The starting design was a 68-residue minibinder against the autoproteolytic subunit of translesion DNA polymerase V from a gammaproteobacterium.

Target: MLITQLAKIPDNPTQVELPLFVSHIRAGFPSPADDFIDRHLDLNEFLIKKPSATFFAWAEGESLCDIGINDGDLLIIDRSVQRLQGDIVVAAIDGELTCKILDLNNMQLLAANPDFPPINITDKAELIIEGTVIHSIKQHRKRSF

Starting design: DIMIEAFRRVEPDADIVLVEETPEPTRYRVDFNGKRARLKVPASQFEDPNFELYARFLAVAVVYFLSQ

Here is the predicted structure of the unmutated complex.
């Protein structure tokens, strides 16, 4: 899966106050009093731990569709997160940004699509892992831009 | 306005308006799905060459959360 339009989160990011519904805070029966409390959540606190280490990008292609990442999805990528087995990573391979599943057990990068073969990490001279995908956000209404 | 255009492209049914005329921070209000979000944009961001792309990121994320 290719990554397009990669950009860094600004160092002083836009503050975004979102409404916080009782059902997102509590699993259970909400009270009427809780429904009228004006609560908000800053988007950055939810999606971004370290703005200086966080990038966003757009997914292109179908190589991760079996794990629910589709063409046109927004990806949030963190360079500071420890890379673990099975993580979704962004890698630069021969100057091209790709998104793959990290298989440390076999030292390879995997697709979540049988049409795309594994990439052996040890066979690539120009492979750099740029970061880990920590969130993906779907665009259900894909209008032209 | 780059922020307003980003929201129009992501979700035409979202209503985004510039709330204050003060230069710092620039404030927007977004209404969608019976819910409201508020954006406070530092003035320096408008000079960032990637601001248009960042505005698209914000629009996608805000519309997603308001759709919940």
């Amino acid at each position: 899966m290719l990554i397009t339009q990669l950009a860094k989160i600004p160092d002083n990011p836009t503050q975004v106050e979102l409404p916080l519904f009782v059902s997102h805070i509590r699993a259970g029966f909400p009270s009427p009093a809780d429904d009228f409390i004006d609560r908000h959540l800053d988007l950055n606190e939810f999606l971004i731990k370290k703005p200086s280490a966080t990038f966003f990008a757009w997914a292109e292609g179908e190589s991760l569709c079996d794990i629910g990442i589709n063409d046109g999805d927004l990806l949030i990528i963190d360079r500071s997160v420890q890379r673990l087995q099975g993580d979704i990573v962004v890698a630069a391979i021969d100057g091209e940004l790709t998104c793959k599943i990290l298989d440390l057990n076999n030292m390879q990068l995997l697709a979540a699509n049988p049409d795309f073969p594994p990439i052996n990490i040890t066979d690539k001279a120009e492979l750099i892992i740029e970061g880990t995908v920590i969130h993906s956000i779907k665009q259900h209404r894909k209008r032209s831009f | 306005d780059i922020m307003i255009e980003a929201f129009r492209r992501v979700e035409p049914d979202a209503d985004i308006v510039l709330v204050e005329e003060t230069p710092e921070p620039t404030r927007y209000r977004v209404d969608f799905n019976g819910k409201r979000a508020r954006l406070k944009v530092p003035a320096s961001q408008f000079e960032d060459p990637n601001f248009e792309l960042y505005a698209r990121f914000l629009a996608v994320a805000v519309v997603y959360f308001l759709s919940q």

The binder's third strand paired with the target's backbone at Gln15 and Glu17, its short second helix met the loop from Pro10 to Thr14, and its third helix lay on a largely hydrophobic surface including Leu43, Phe56, Leu74 and Ile76. All structures and binding effects here were computed, not measured. Each step mutated the reference, the best design up to that point.

## Step 1: P42D/Q45D/F57L/F65A

Binder Pro42 grazed the target's loop, Gln45 hydrogen-bonded to it, and Phe57 and Phe65 each filled a hydrophobic patch. Predicted affinity fell sharply, leaving no reliable pose. Shrinking both aromatics probably cost packing, though the aspartates could also have been responsible.

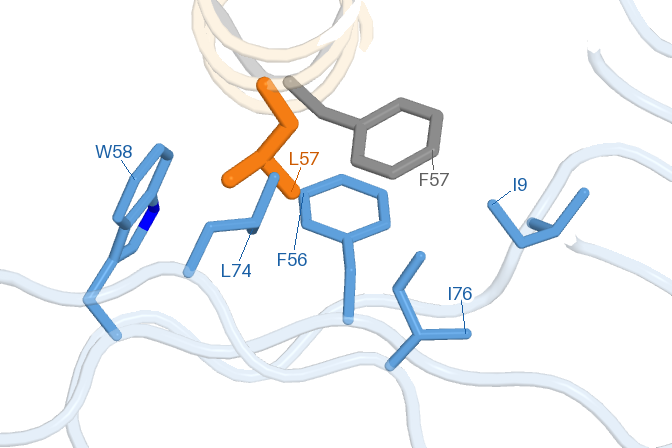
F57L overlaid on the reference pose near target Ile9, Phe56 and Leu74, with the old side chain gray, the new orange and the target blue. Throughout, dashed lines are the polar contacts of just the one model drawn; the text follows the consensus of the predictions, so the two can differ.

## Step 2: P42L

Binder Pro42 only brushed target Asn12, Pro13 and Thr14. This single mutation brought a large fall in predicted affinity, and the placement became uncertain. Such light contacts hardly explain that; proline's rigid backbone may have positioned the helix that follows.

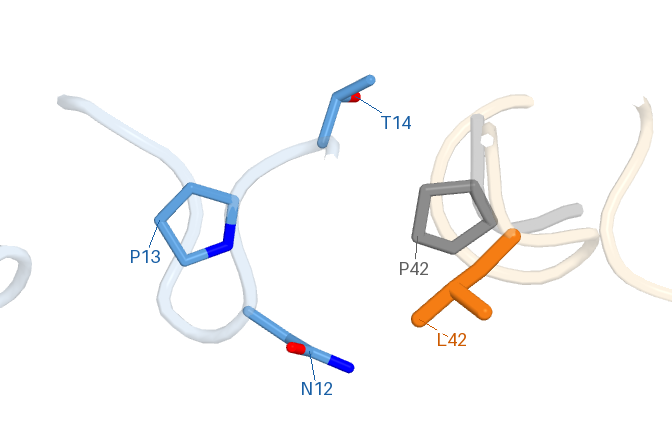
P42L beside target Asn12, Pro13 and Thr14.

## Step 3: R38D/K40M/Y64E/F65R

Binder Arg38 and Lys40 made the strand pairing, with Lys40 also salt-bridging target Glu17. Tyr64 rested on target Ile137, and Phe65 on Leu18, Leu43, Phe46 and Leu47. Predicted affinity fell steeply, with no dependable complex. Plausible causes were charges on hydrophobic surface and an acid facing the target's Glu17.

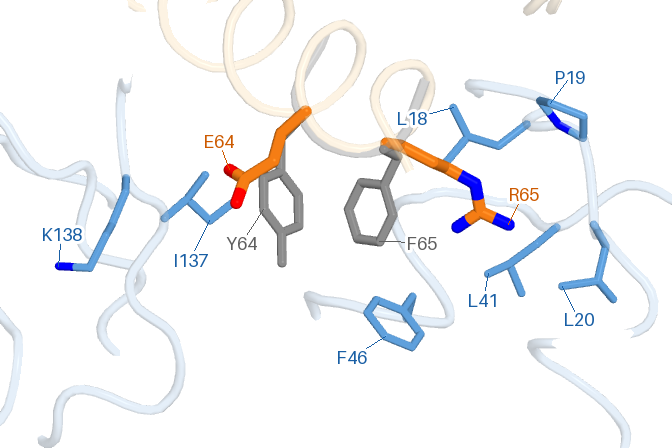
F65R and Y64E on the reference pose, near target Leu18, Phe46 and Ile137.

## Step 4: K35I/V41Y/L53F/L66M

In the binder, Lys35 touched target Phe21, Val41 skimmed Thr14, Leu53 met Gln5 and Phe56, and Leu66 met Pro19. The variant lost its defined pose as predicted affinity fell heavily. The two new rings may have been too bulky, but neither was tested alone.

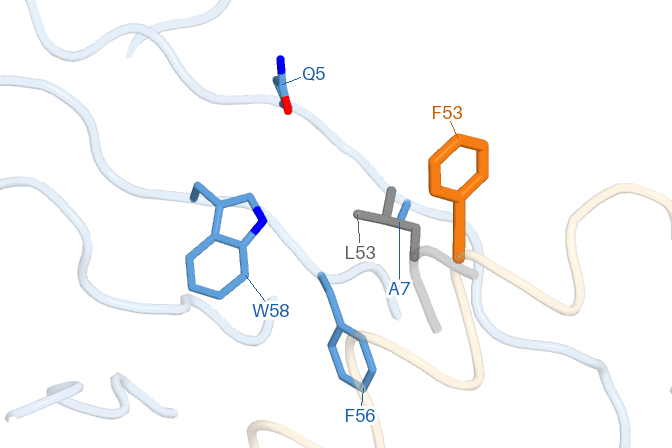
L53F near target Gln5, Phe56 and Trp58.

## Step 5: I4F/R56E/F57Y/A61V

Binder Ile4 had no lasting contact. Arg56 hydrogen-bonded to target Gln5 and lay against Trp58 and Phe145, Phe57 sat among Ile9, Phe56, Leu74 and Ile76, and Ala61 touched Leu43. Predicted affinity stayed about level, so the reference stood.

Tyr57 kept the same neighbors, Val61 added target Leu47, and Glu56 retained only Trp58. Binder Arg9 and Val10 also left target Phe145. Either these changes mattered little or gains and losses canceled.

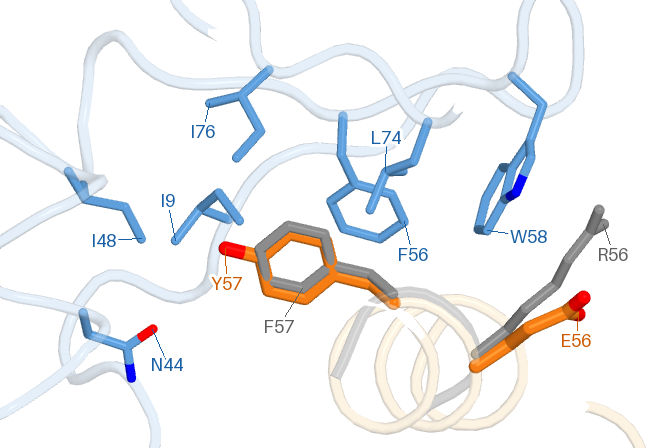
F57Y and R56E near target Ile9, Phe56 and Trp58.

## Step 6: L39Q/Q45P/R56K/L66K

Binder Leu39 covered target Thr14 and Val16, Gln45 bonded to the loop, Arg56 to Gln5, and Leu66 touched Pro19. A severe fall in predicted affinity followed, without a trustworthy pose. Proline cannot supply glutamine's hydrogen bonds, and losing two leucines probably added to the cost.

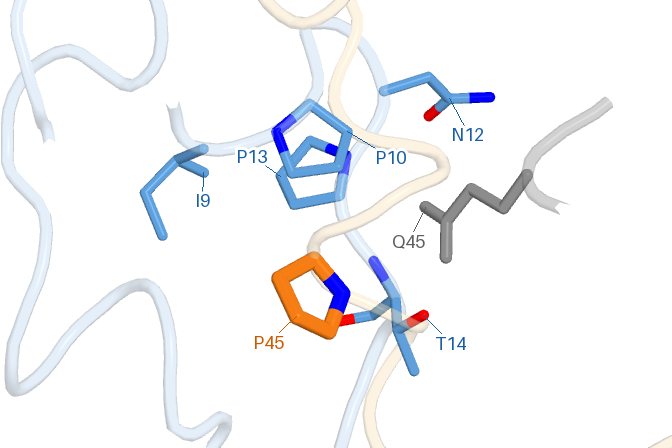
Q45P on the reference pose, beside target Pro10, Asn12 and Thr14.

## Step 7: A37H/K40H/L53Q/R56Y

Binder Ala37 lay just within reach of target Glu17 and Leu18, Lys40 paired with Glu17 by charge, and Leu53 and Arg56 flanked Gln5. Predicted affinity fell a long way, and no clear arrangement emerged. A polar residue against the target's Phe56 was one possible cause among several.

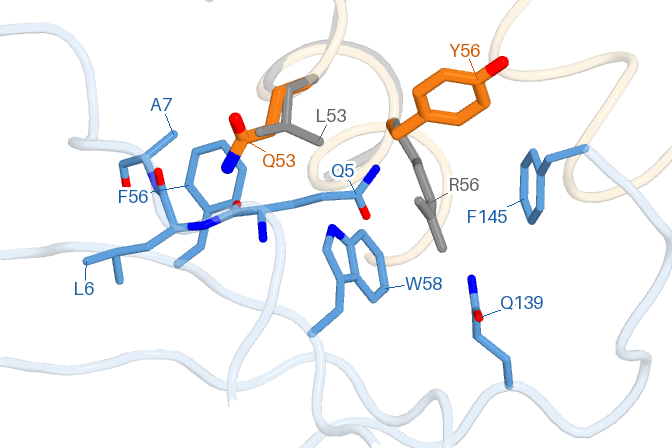
L53Q and R56Y on the reference pose, near target Gln5, Phe56 and Trp58.

## Step 8: P42S/L58T/V60F/Q68Y

Binder Pro42 and Leu58 adjoined target Thr14, Val60 contacted Trp58, Leu74 and Gln139, and Gln68 had no regular partner. The model could not place this variant convincingly, and predicted affinity fell markedly. Losing the proline might have sufficed, as in step 2, though Phe60 could also have crowded the interface.

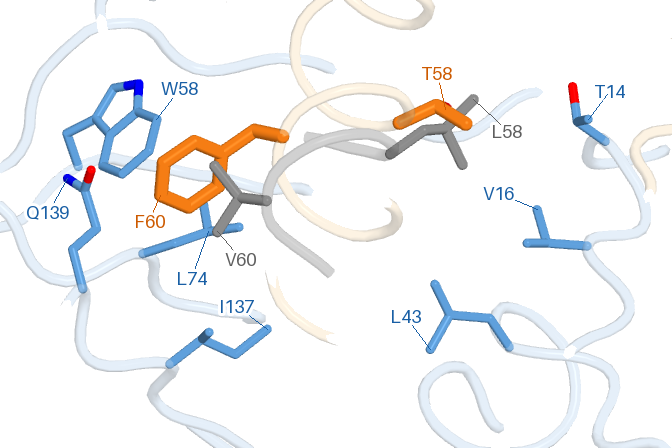
V60F and L58T near target Thr14, Trp58 and Leu74.

## Step 9: Q45M

Binder Gln45 rested on target Pro10 and hydrogen-bonded to Thr14 and the Asn12 backbone. With methionine, predicted affinity fell drastically and the pose was unresolved. Methionine is similar in size but lacks the amide, suggesting that hydrogen bonding was what this position supplied.

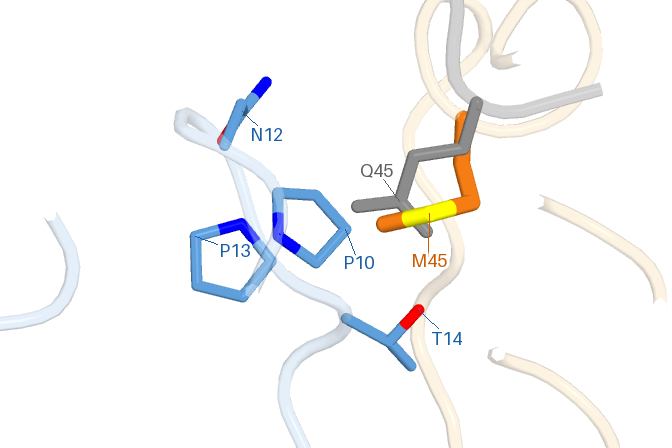
Q45M beside target Pro10, Asn12 and Thr14.

## Step 10: E11D/R38S/L53A/V60A

Binder Glu11 salt-bridged target Arg141, Arg38 paired with the Glu17 backbone, and Leu53 and Val60 covered Phe56 and Leu74, respectively. Predicted affinity fell far below the reference, with no credible docking. Serine can still make backbone bonds, so packing lost to the alanines seemed a likelier cause.

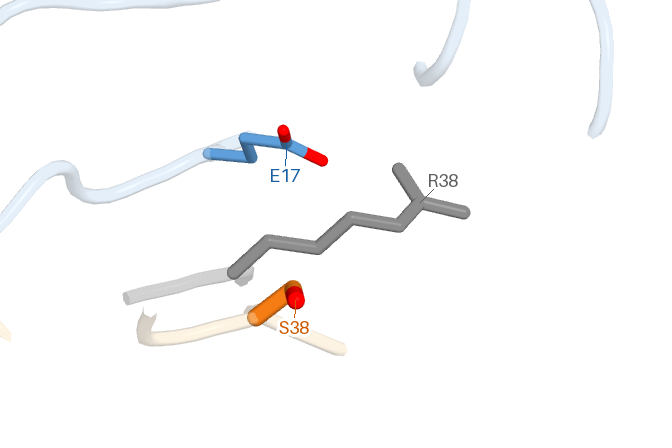
R38S opposite target Glu17.

## Step 11: A37E/K40D/L53Y/F65L

Binder Ala37 and Lys40 sat near target Glu17, Leu53 on Phe56, and Phe65 in the leucine-rich patch. The result was a deep fall in predicted affinity and an uncertain pose. Two acids near the target's glutamate may have repelled it, although the packing mutations could have mattered as much.

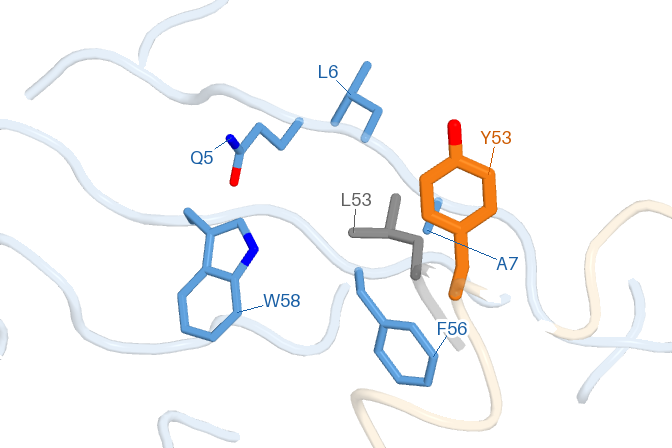
L53Y near target Gln5, Phe56 and Trp58.

## Step 12: R36Y/L39Q/L53K/Y54M

Binder Arg36 grazed target Glu17 and Pro19, while Leu39 touched Val16 and Leu53 touched Phe56. Tyr54 packed against target Pro10, Thr14 and Phe56 and bonded to the Thr14 backbone. Predicted affinity fell greatly, and no binding mode stood out. The variant presumably missed both the tyrosine's hydrogen bond and the leucines' nonpolar surface.

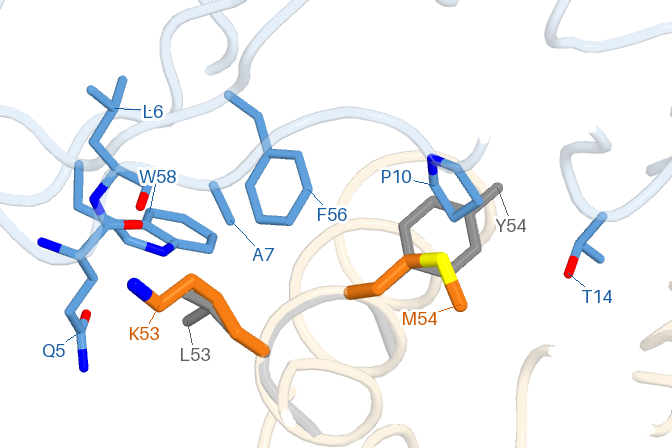
Y54M and L53K on the reference pose, near target Pro10, Thr14 and Phe56.

## Step 13: R9Q/A37R/F65V/L66I

Binder Arg9 touched target Phe145, Ala37 skimmed Leu18, Phe65 reached Leu43 and Leu47, and Leu66 met Pro19. Here predicted affinity fell sharply, with no settled pose. Valine was perhaps too short for the phenylalanine's patch, and β-branched residues suit helices poorly.

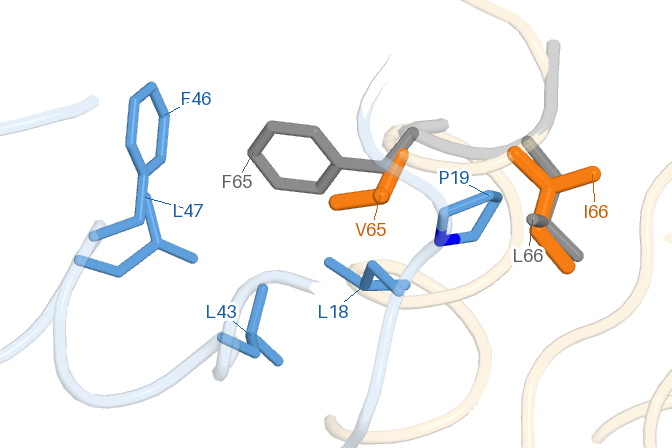
F65V and L66I on the reference pose, near target Leu18, Pro19 and Leu43.

## Step 14: Q45N

Binder Gln45 held the target's loop through Asn12 and Thr14. Shortening it left predicted affinity essentially unchanged, and the reference was retained.

Asn45 kept those bonds and added one to the target's Thr14 backbone. Binder Pro42 settled against the loop, while Lys35 lost target Phe21. Set beside Q45M, this suggested that the amide mattered more than chain length.

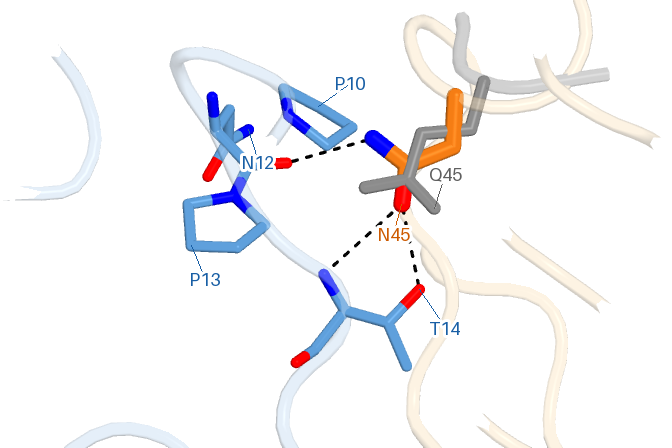
Q45N beside target Asn12, Pro13 and Thr14.

## Step 15: F57Y

Binder Phe57 was enclosed by target Ile9, Phe56, Leu74 and Ile76. Predicted affinity rose, and this variant became the reference.

Tyr57 touched the same four residues, so the contacts did not explain the gain. Tyrosine preserved the ring's packing, and its hydroxyl may have suited a polar edge of the pocket.

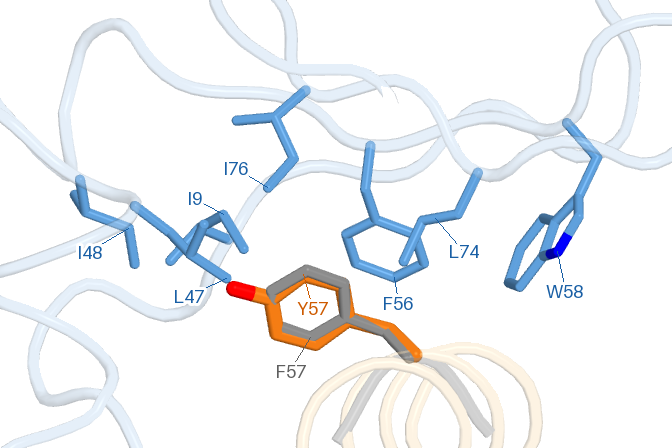
F57Y among target Ile9, Phe56, Leu74 and Ile76.

## Step 16: A61V

In the new reference, binder Ala61 touched target Leu43. Predicted affinity fell with valine, which was not kept.

Val61 also reached target Leu47, but binder Phe65 lost Phe46 and Leu39 lost Thr14, despite small gains elsewhere. The extra bulk probably nudged the helix out of its best fit, and may have masked the benefit of Tyr57 in step 5.

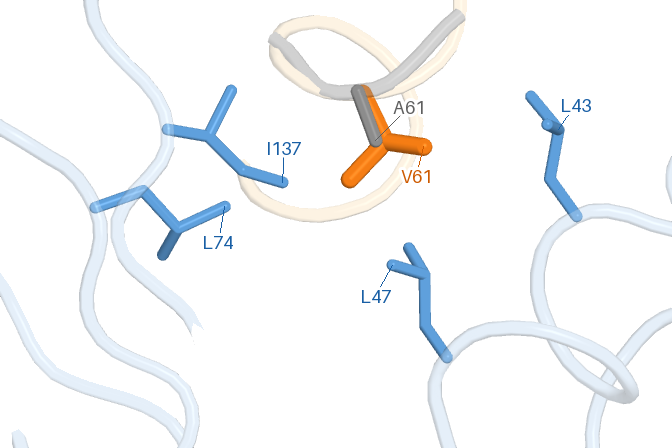
A61V near target Leu43 and Leu47.

## Step 17: Y57P

Binder Tyr57 occupied the pocket by target Phe56 and Ile76. Proline produced a very large fall in predicted affinity and no believable pose. It probably both emptied the pocket and distorted the helix.

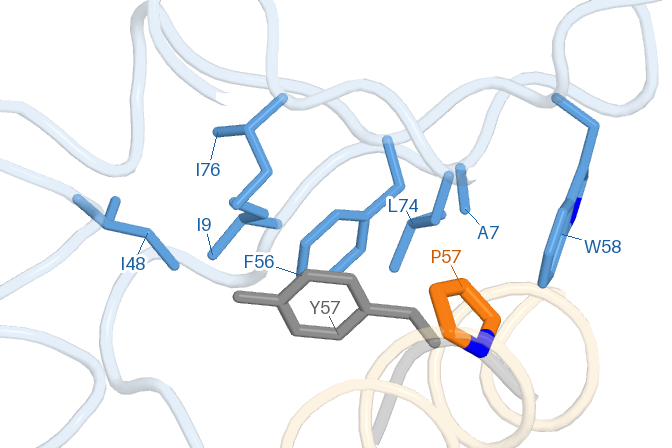
Y57P near target Ile9, Phe56 and Ile76.

## Step 18: N33D/Q45N/V60T/V62T

Binder Asn33 had no consistent contact, Gln45 bonded to the target's loop, Val60 touched Leu74 and Gln139, and Val62 brushed Val16 and Leu43. Predicted affinity rose, and all four mutations were carried forward.

Asn45 again added a bond to the target's Thr14 backbone, though it left Pro10. Binder Val41, Pro42 and Tyr54 gained loop contacts. Thr60 kept only target Leu74, Thr62 stayed peripheral, and Asp33 had no steady partner. A closer grip on the loop may have helped, but Q45N alone had been neutral, so no single mutation could be credited.

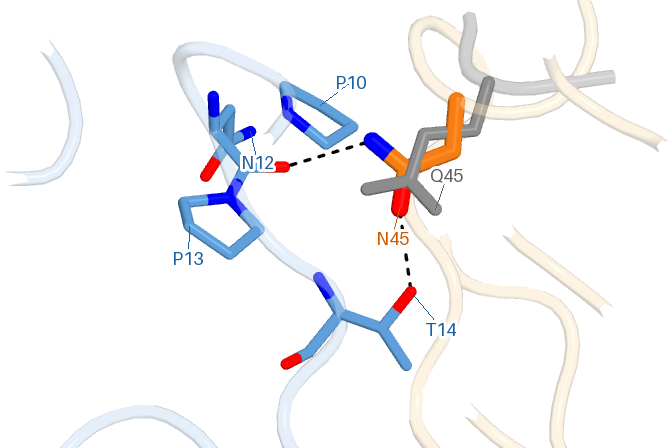
Q45N beside target Pro10, Asn12 and Thr14.

## What the target wanted

The best design carried N33D/Q45N/F57Y/V60T/V62T, with predicted affinity far above the start.

Final design: DIMIEAFRRVEPDADIVLVEETPEPTRYRVDFDGKRARLKVPASNFEDPNFELYARYLATATVYFLSQ

In its confidently modeled complex, binder Tyr57 also touched target Leu47 and hydrogen-bonded to Asn44, offering a possible reason for the hydroxyl's value.

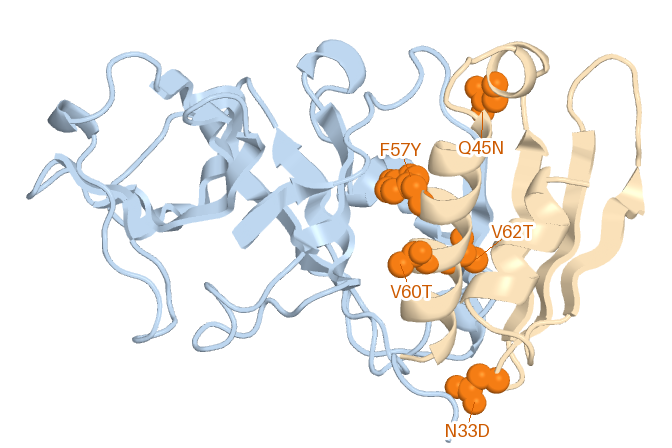
The final complex, target pale blue and binder pale orange, with side chains that differ from the start as orange spheres.

The predictions favored an aromatic at binder position 57, preferably tyrosine, an amide at 45 for the target's Asn12 and Thr14, proline at 42, and a small residue at 61. Single mutations supported each of these. The final interface also relied on strand pairing at binder 38 and 40 and packing by Leu39, Leu53, Tyr54 and Phe65, though these were only mutated in groups. Threonine was accommodated at 60 and 62.

The changes to avoid were proline at 57, loss of the amide at 45 or the proline at 42, and extra bulk at 61. More tentatively, the predictions disfavored acids near the target's Glu17 and small or charged replacements for the binder residues covering its hydrophobic patches.